# A nanobody against a DUF7574 domain-containing protein

The covered surface of this DUF7574 domain-containing protein combined an acidic loop, a short turn with its flanking strands, a helical patch and the end of the chain. The binder was a nanobody (VHH), numbered sequentially along its chain, as was the target. Nothing here was measured: all structures and outcomes were computed.

Target: MAAFTKYDHSTGSYKAVPGTEDFIEVDVADTGGYSWSAFGVYFSPSARRYFWLSDSGCSCYSYGEYVASIEDFENGSREDALRAAKAEVTVPTKEDRWGDYFTQDQRDRILAAIRNFDEAAAAKEATK

Starting nanobody: EVQLVESGGGLVQAGGSLRLSCVASGITLDNKPLAWYRQPPGNERDWVATIILTLTVYADSVKGRFTVSRDNAKNTLYLQMNSLEPEDTATYYCWDYANDIWGQGTLVTVSS

Initially, binder CDR2 lay across target Pro18, Gly19, the Ser46–Ala47 turn, Arg49, Phe51, Ile70 and Glu71. CDR3 reached target Asp22, Ser46, Ala126 and Thr127. Each variant was made from, and compared with, the best design so far, called the parent. Mutations always refer to the binder.

## 1. Ile52→Thr, Leu53→Ile, Thr54→Phe and Tyr97→His

Predicted binding fell sharply with these four mutations. In the parent, Ile52 and Leu53 packed against target Ile70, Thr54 hydrogen-bonded to target Glu71, and Tyr97 lay against target Asp22, Ser46 and Ala126. The variant had no reliable pose, so no individual mutation could be blamed.

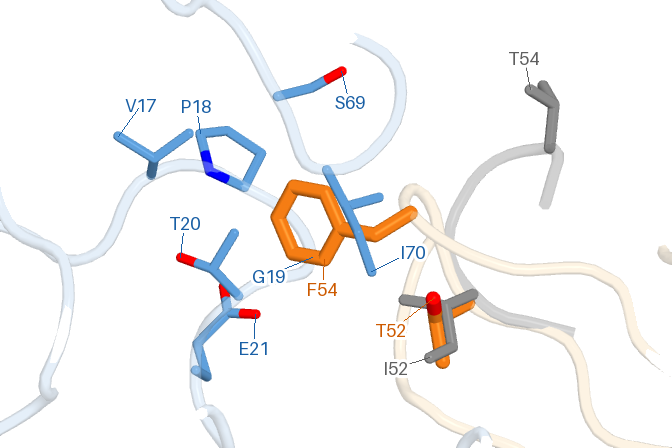
Thr54→Phe and Ile52→Thr on the parent's pose near target Pro18, Gly19 and Ile70, with old side chains gray, new ones orange and target residues blue. Each close-up shows one of several predicted models, with close polar atoms joined by dashes; some don't hold up in repeat predictions, and the text doesn't count them.

## 2. Asp100→Asn

The Asp100→Asn variant was predicted to bind better. Asp100 had only grazed target Thr127, whereas Asn100 hydrogen-bonded to the backbone of target Lys128. Binder Lys32 and Tyr97 also gained contact with target Glu21, although Thr54 lost its backbone hydrogen bond. Removing a negative charge probably suited this acidic target. The variant became the parent.

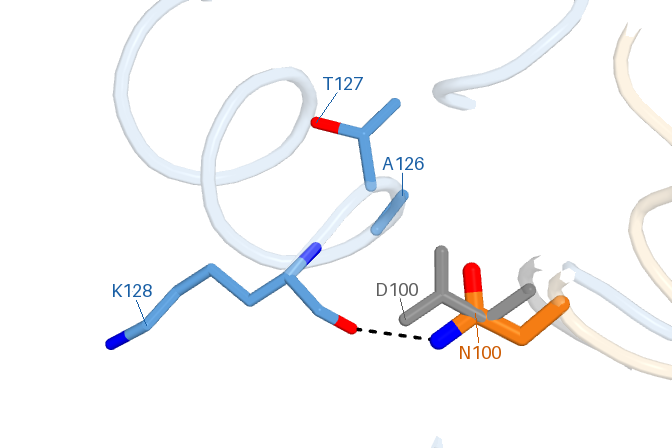
Asp100→Asn beside target Ala126, Thr127 and Lys128, with the old binder laid onto the new pose.

## 3. Ile52→Val and Thr54→Gln

Together, these mutations were computed to reduce affinity. Val52 still touched target Gly19 and Ile70, and Gln54 bonded to target Glu71 through its backbone instead of its side chain. Binder Lys32 lost its contact with target Glu21, and Tyr97 its hydrogen bond there, which may have outweighed new packing near the target's tail.

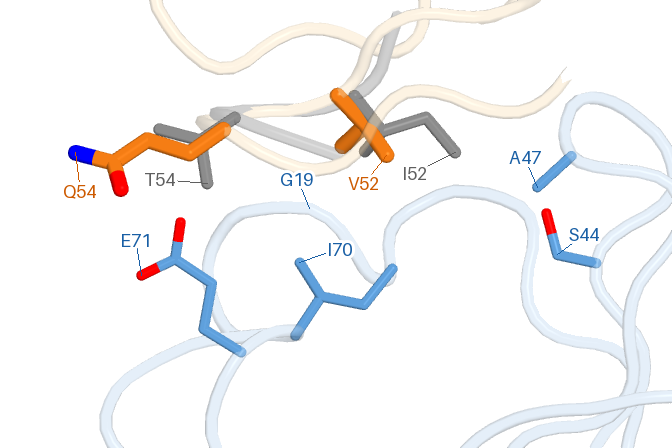
Ile52→Val and Thr54→Gln with target Gly19, Ile70 and Glu71.

## 4. Lys32→Ala and Tyr97→Leu

The predicted effect of this pair was much weaker binding. Ala32 made no lasting contact, and Leu97 kept target Asp22 but lacked the hydroxyl for tyrosine's hydrogen bond to the backbone of target Glu21. Both positions thus let go of Glu21, a plausible cause of the loss.

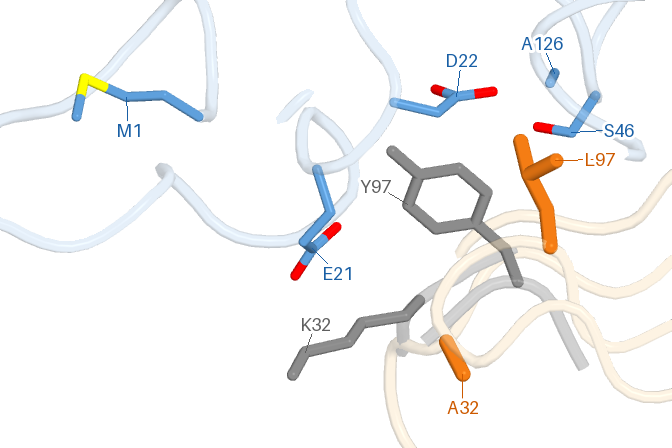
Tyr97→Leu and Lys32→Ala with target Glu21, Asp22 and Ser46.

## 5. Thr50→Tyr and Tyr97→Val

Against the parent, this double variant lost heavily on predicted affinity, and no dependable pose emerged. Thr50 had fitted against target Ser46 and Ala47, hydrogen-bonding to the Ser46 backbone. A tyrosine may have been too large there, but valine also removed the hydroxyl at position 97.

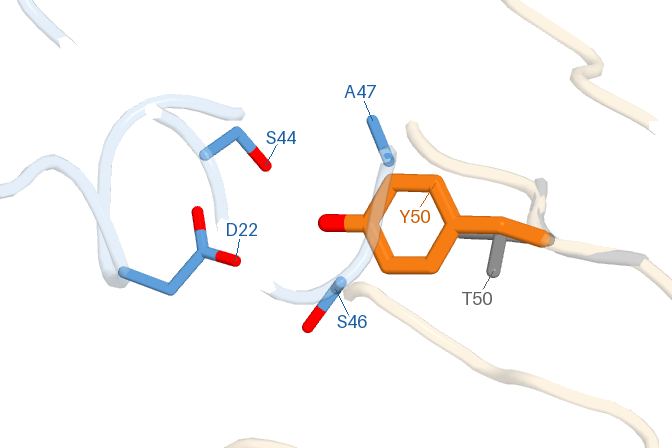
Thr50→Tyr on the parent's pose, near target Ser44, Ser46 and Ala47.

## 6. Thr54→Lys, Val57→Phe, Trp95→His and Tyr97→Gly

When these four mutations were introduced, modelled binding improved. Phe57 kept valine's contacts with target Ala47 and Arg49 and also reached target Phe51, as a larger, aromatic side chain could. Lys54 packed against target Glu71 and bonded to it through the backbone. His95 and Gly97 barely met the target, while binder Pro33 picked up target Glu21. The credit could not be divided here, and all four were carried forward.

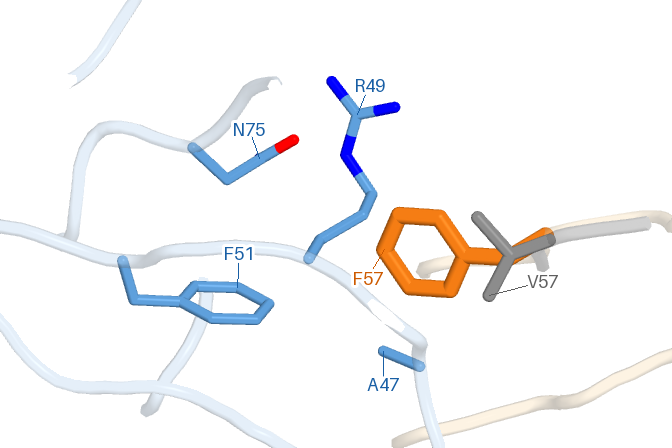
Val57→Phe with target Ala47, Arg49, Phe51 and Asn75.

## 7. Asn31→His, Leu53→Asp, Phe57→Glu and Gly97→Ile

Predicted binding dropped steeply with this set, which gave no credible pose. Leu53 had lain against target Pro18 and Glu71, and Phe57 against target Ala47, Arg49 and Phe51. Replacing both with carboxylates may have cost nonpolar packing and repelled Glu71, though the other two mutations could have contributed.

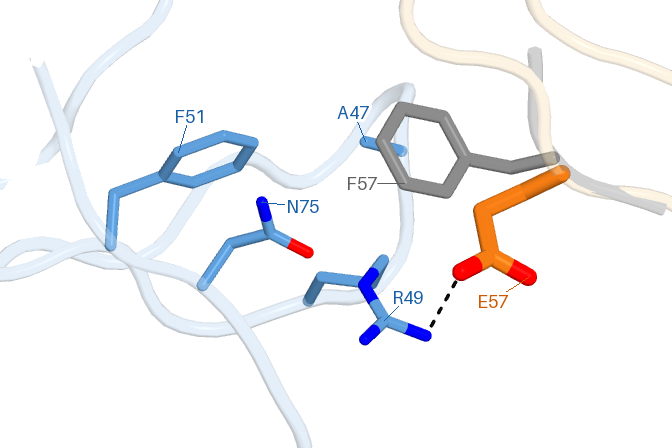
Phe57→Glu with target Ala47, Arg49 and Phe51.

## 8. Pro33→Gly, Ile52→Pro, Lys54→Arg and Leu55→Tyr

This variant was expected to be far less able to bind, and could not be placed with confidence. All four positions had touched the target, with Pro33 on target Glu21 and Asp22 and Leu55 on target Phe51, Ile70 and Glu71. Removing one proline and adding another may have reshaped CDR1 and CDR2.

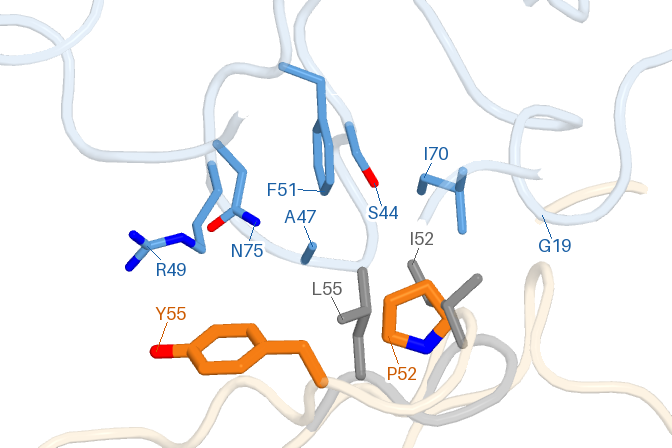
Leu55→Tyr and Ile52→Pro on the parent's pose, near target Gly19, Phe51 and Ile70.

## 9. Asn31→Asp and Leu53→Ala

This pair was computed to enhance affinity. Asp31 only brushed target Pro18, which asparagine had packed against. Ala53 gave up Pro18 but kept target Glu71, and binder Leu55 lost target Ile70. The thinner contacts did not explain the gain. Both mutations passed into the new parent.

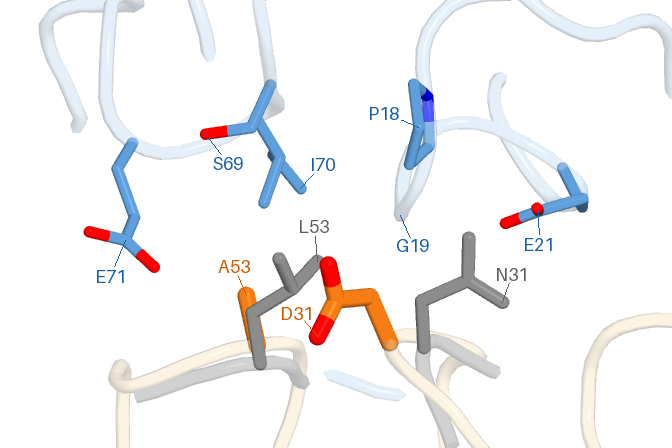
Leu53→Ala and Asn31→Asp with target Pro18, Gly19 and Glu71.

## 10. Phe57→Ala

The predicted effect of Phe57→Ala was weaker binding. Alanine scarcely reached target Ala47 and lost target Arg49 and Phe51, while binder Leu55 slipped off target Glu71. As a single mutation, it suggested that the ring's broad packing across this patch mattered.

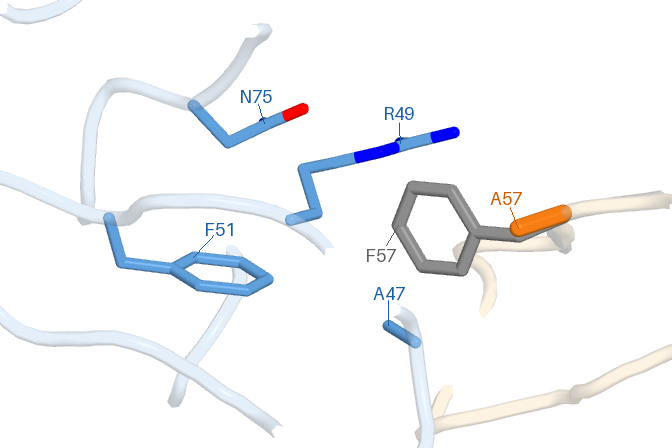
Phe57→Ala with target Ala47, Arg49 and Phe51.

## 11. Leu55→Arg

The Leu55→Arg variant lost to the parent on predicted affinity. Arginine formed a salt bridge with target Glu71 but gave up leucine's contact with target Phe51, and binder Lys54 stopped packing on Glu71. The ion pair, which would compete with water, apparently did not repay the lost nonpolar contact.

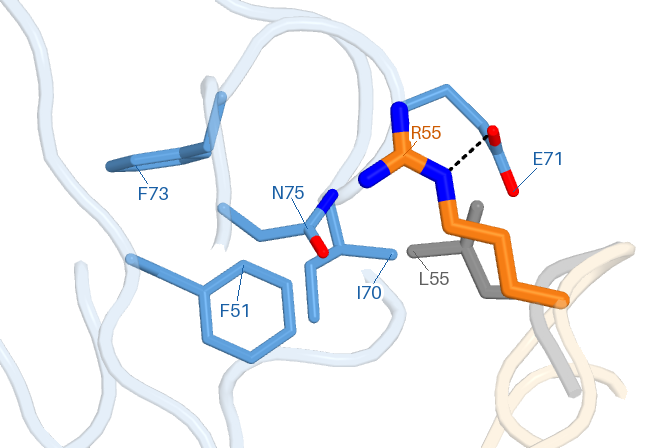
Leu55→Arg with target Phe51, Ile70 and Glu71.

## 12. Lys54→Gly

When Lys54→Gly was introduced, modelled binding held roughly steady. Glycine lost the packing against target Glu71 but kept the backbone hydrogen bond to it. The lysine side chain therefore seemed to add little, despite its complementary charge. The parent was retained.

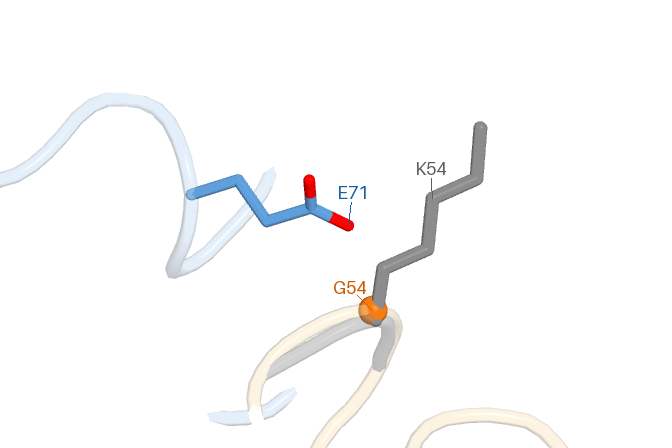
Lys54→Gly beside target Glu71.

## 13. Thr50→Lys, Leu55→Val, Phe57→Tyr and Gly97→Leu

Predicted binding went far down with these mutations, and no trustworthy pose remained. Lysine replaced the compact threonine at the target's Ser46–Ala47 turn, and both binder residues touching target Phe51 were altered. Crowding at the turn was one possible cause among several.

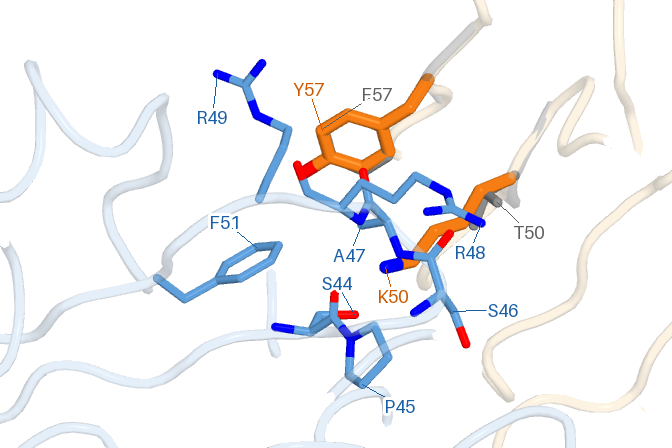
Thr50→Lys and Phe57→Tyr on the parent's pose, near target Ser46, Ala47, Arg49 and Phe51.

## 14. Leu55→Gly, Phe57→Ser, Ala98→Tyr and Asn100→Gln

This variant was predicted to bind much less well and had no settled pose. Glycine and serine removed the nonpolar side chains that had covered target Phe51, consistent with variants 10 and 11. Ala98, against target Glu21, and Asn100, at the target's tail, were enlarged too, so the cause remained uncertain.

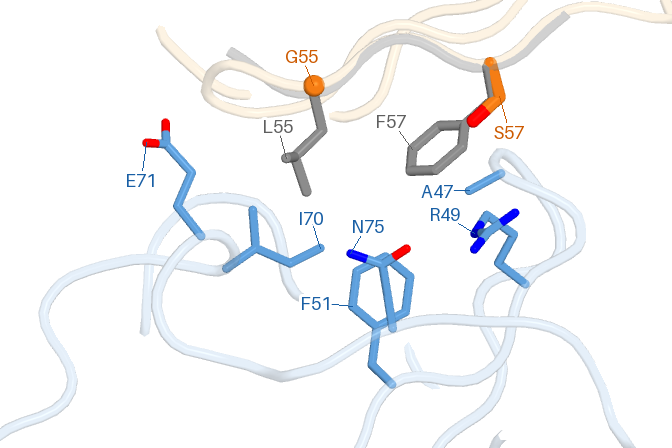
Phe57→Ser and Leu55→Gly on the parent's pose, near target Arg49, Phe51 and Ile70.

## 15. Thr50→Asp and Ile52→His

This pair was computed to reduce affinity greatly. Asp50 hydrogen-bonded to the side chain of target Ser46 instead of its backbone. His52 kept target Ile70 and added hydrogen bonds to target Ser44 and the Gly19 backbone. The new bonds may not have covered the cost of shielding a carboxylate and a polar ring from water.

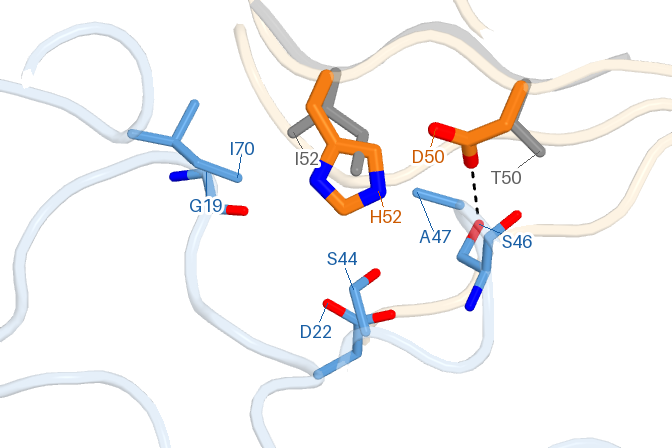
Ile52→His and Thr50→Asp with target Gly19, Ser44, Ser46 and Ile70.

## 16. Lys54→Gly and Asn100→Val

Binding was expected to be neither stronger nor weaker with this pair. Gly54 again kept its backbone bond to target Glu71. Val100 lost asparagine's hydrogen bond to target Lys128 and only skimmed the tail. Since Lys54→Gly alone had been about neutral, that bond seemed dispensable, and variant 2 may have gained mainly by shedding a charge. The parent was kept.

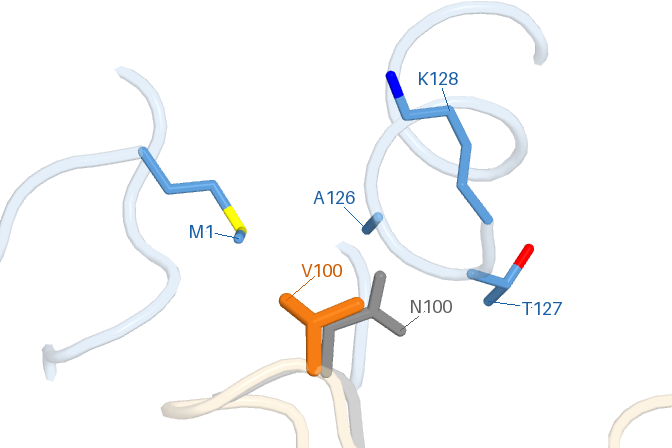
Asn100→Val with target Ala126, Thr127 and Lys128.

## 17. Gly97→Val

Against the parent, Gly97→Val lost on predicted affinity. Valine packed against target Asp22 and Ser46, which glycine had hardly touched, and binder His95 replaced Asn100 against target Thr127. A branched, nonpolar group may have fitted poorly between these polar target residues and shifted CDR3.

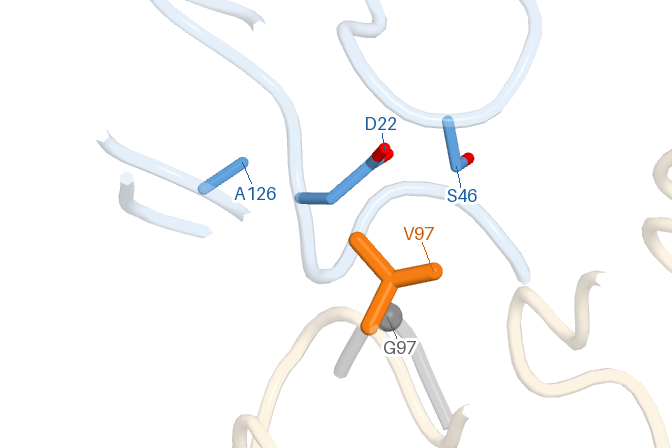
Gly97→Val with target Asp22, Ser46 and Ala126.

## 18. Gly97→Pro

When Gly97→Pro was introduced, modelled binding declined. Proline packed on target Ser46, and target Thr127 again passed from binder Asn100 to His95. Both valine and proline restrict the backbone, so this CDR3 may have depended on glycine's flexibility or small size, although earlier parents had accommodated tyrosine.

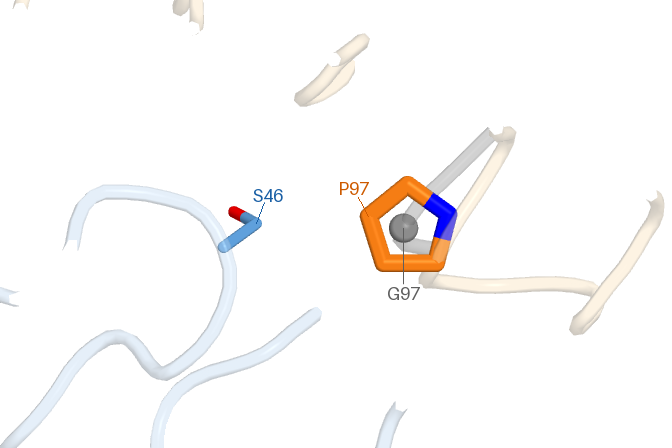
Gly97→Pro beside target Ser46.

## What the target favored

The best design overall was variant 9, carrying Asn31→Asp, Leu53→Ala, Thr54→Lys, Val57→Phe, Trp95→His, Tyr97→Gly and Asp100→Asn. It was predicted to bind far better than the starting nanobody, with a confidently modelled interface.

Final nanobody: EVQLVESGGGLVQAGGSLRLSCVASGITLDDKPLAWYRQPPGNERDWVATIIAKLTFYADSVKGRFTVSRDNAKNTLYLQMNSLEPEDTATYYCHDGANNIWGQGTLVTVSS

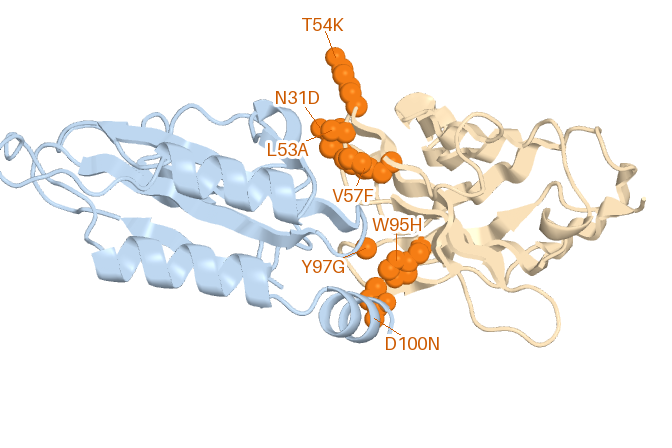
The final complex, with the target pale blue, the binder pale orange and side chains that differ from the start as orange spheres.

CDR2 carried much of this interface. The predictions favored a large aromatic at binder position 57, across target Ala47, Arg49 and Phe51, and a nonpolar leucine at 55, also against Phe51. They favored keeping the compact Thr50 at the target's Ser46–Ala47 turn and Ile52 against target Gly19 and Ile70, although these two were never mutated singly. Position 54 bonded to target Glu71 through its backbone and needed no side chain, and alanine sufficed at 53.

Around this core, binder Pro33 and Ala98 met the target's acidic loop, Trp47 lay at target Ser46 and Arg48, and Trp102 at target Thr127. The predictions preferred an uncharged residue at binder position 100 and, in the final setting, glycine at 97. They argued against trimming position 57, filling 97 with valine or proline, and trading nonpolar packing in CDR2 for salt bridges or extra hydrogen bonds.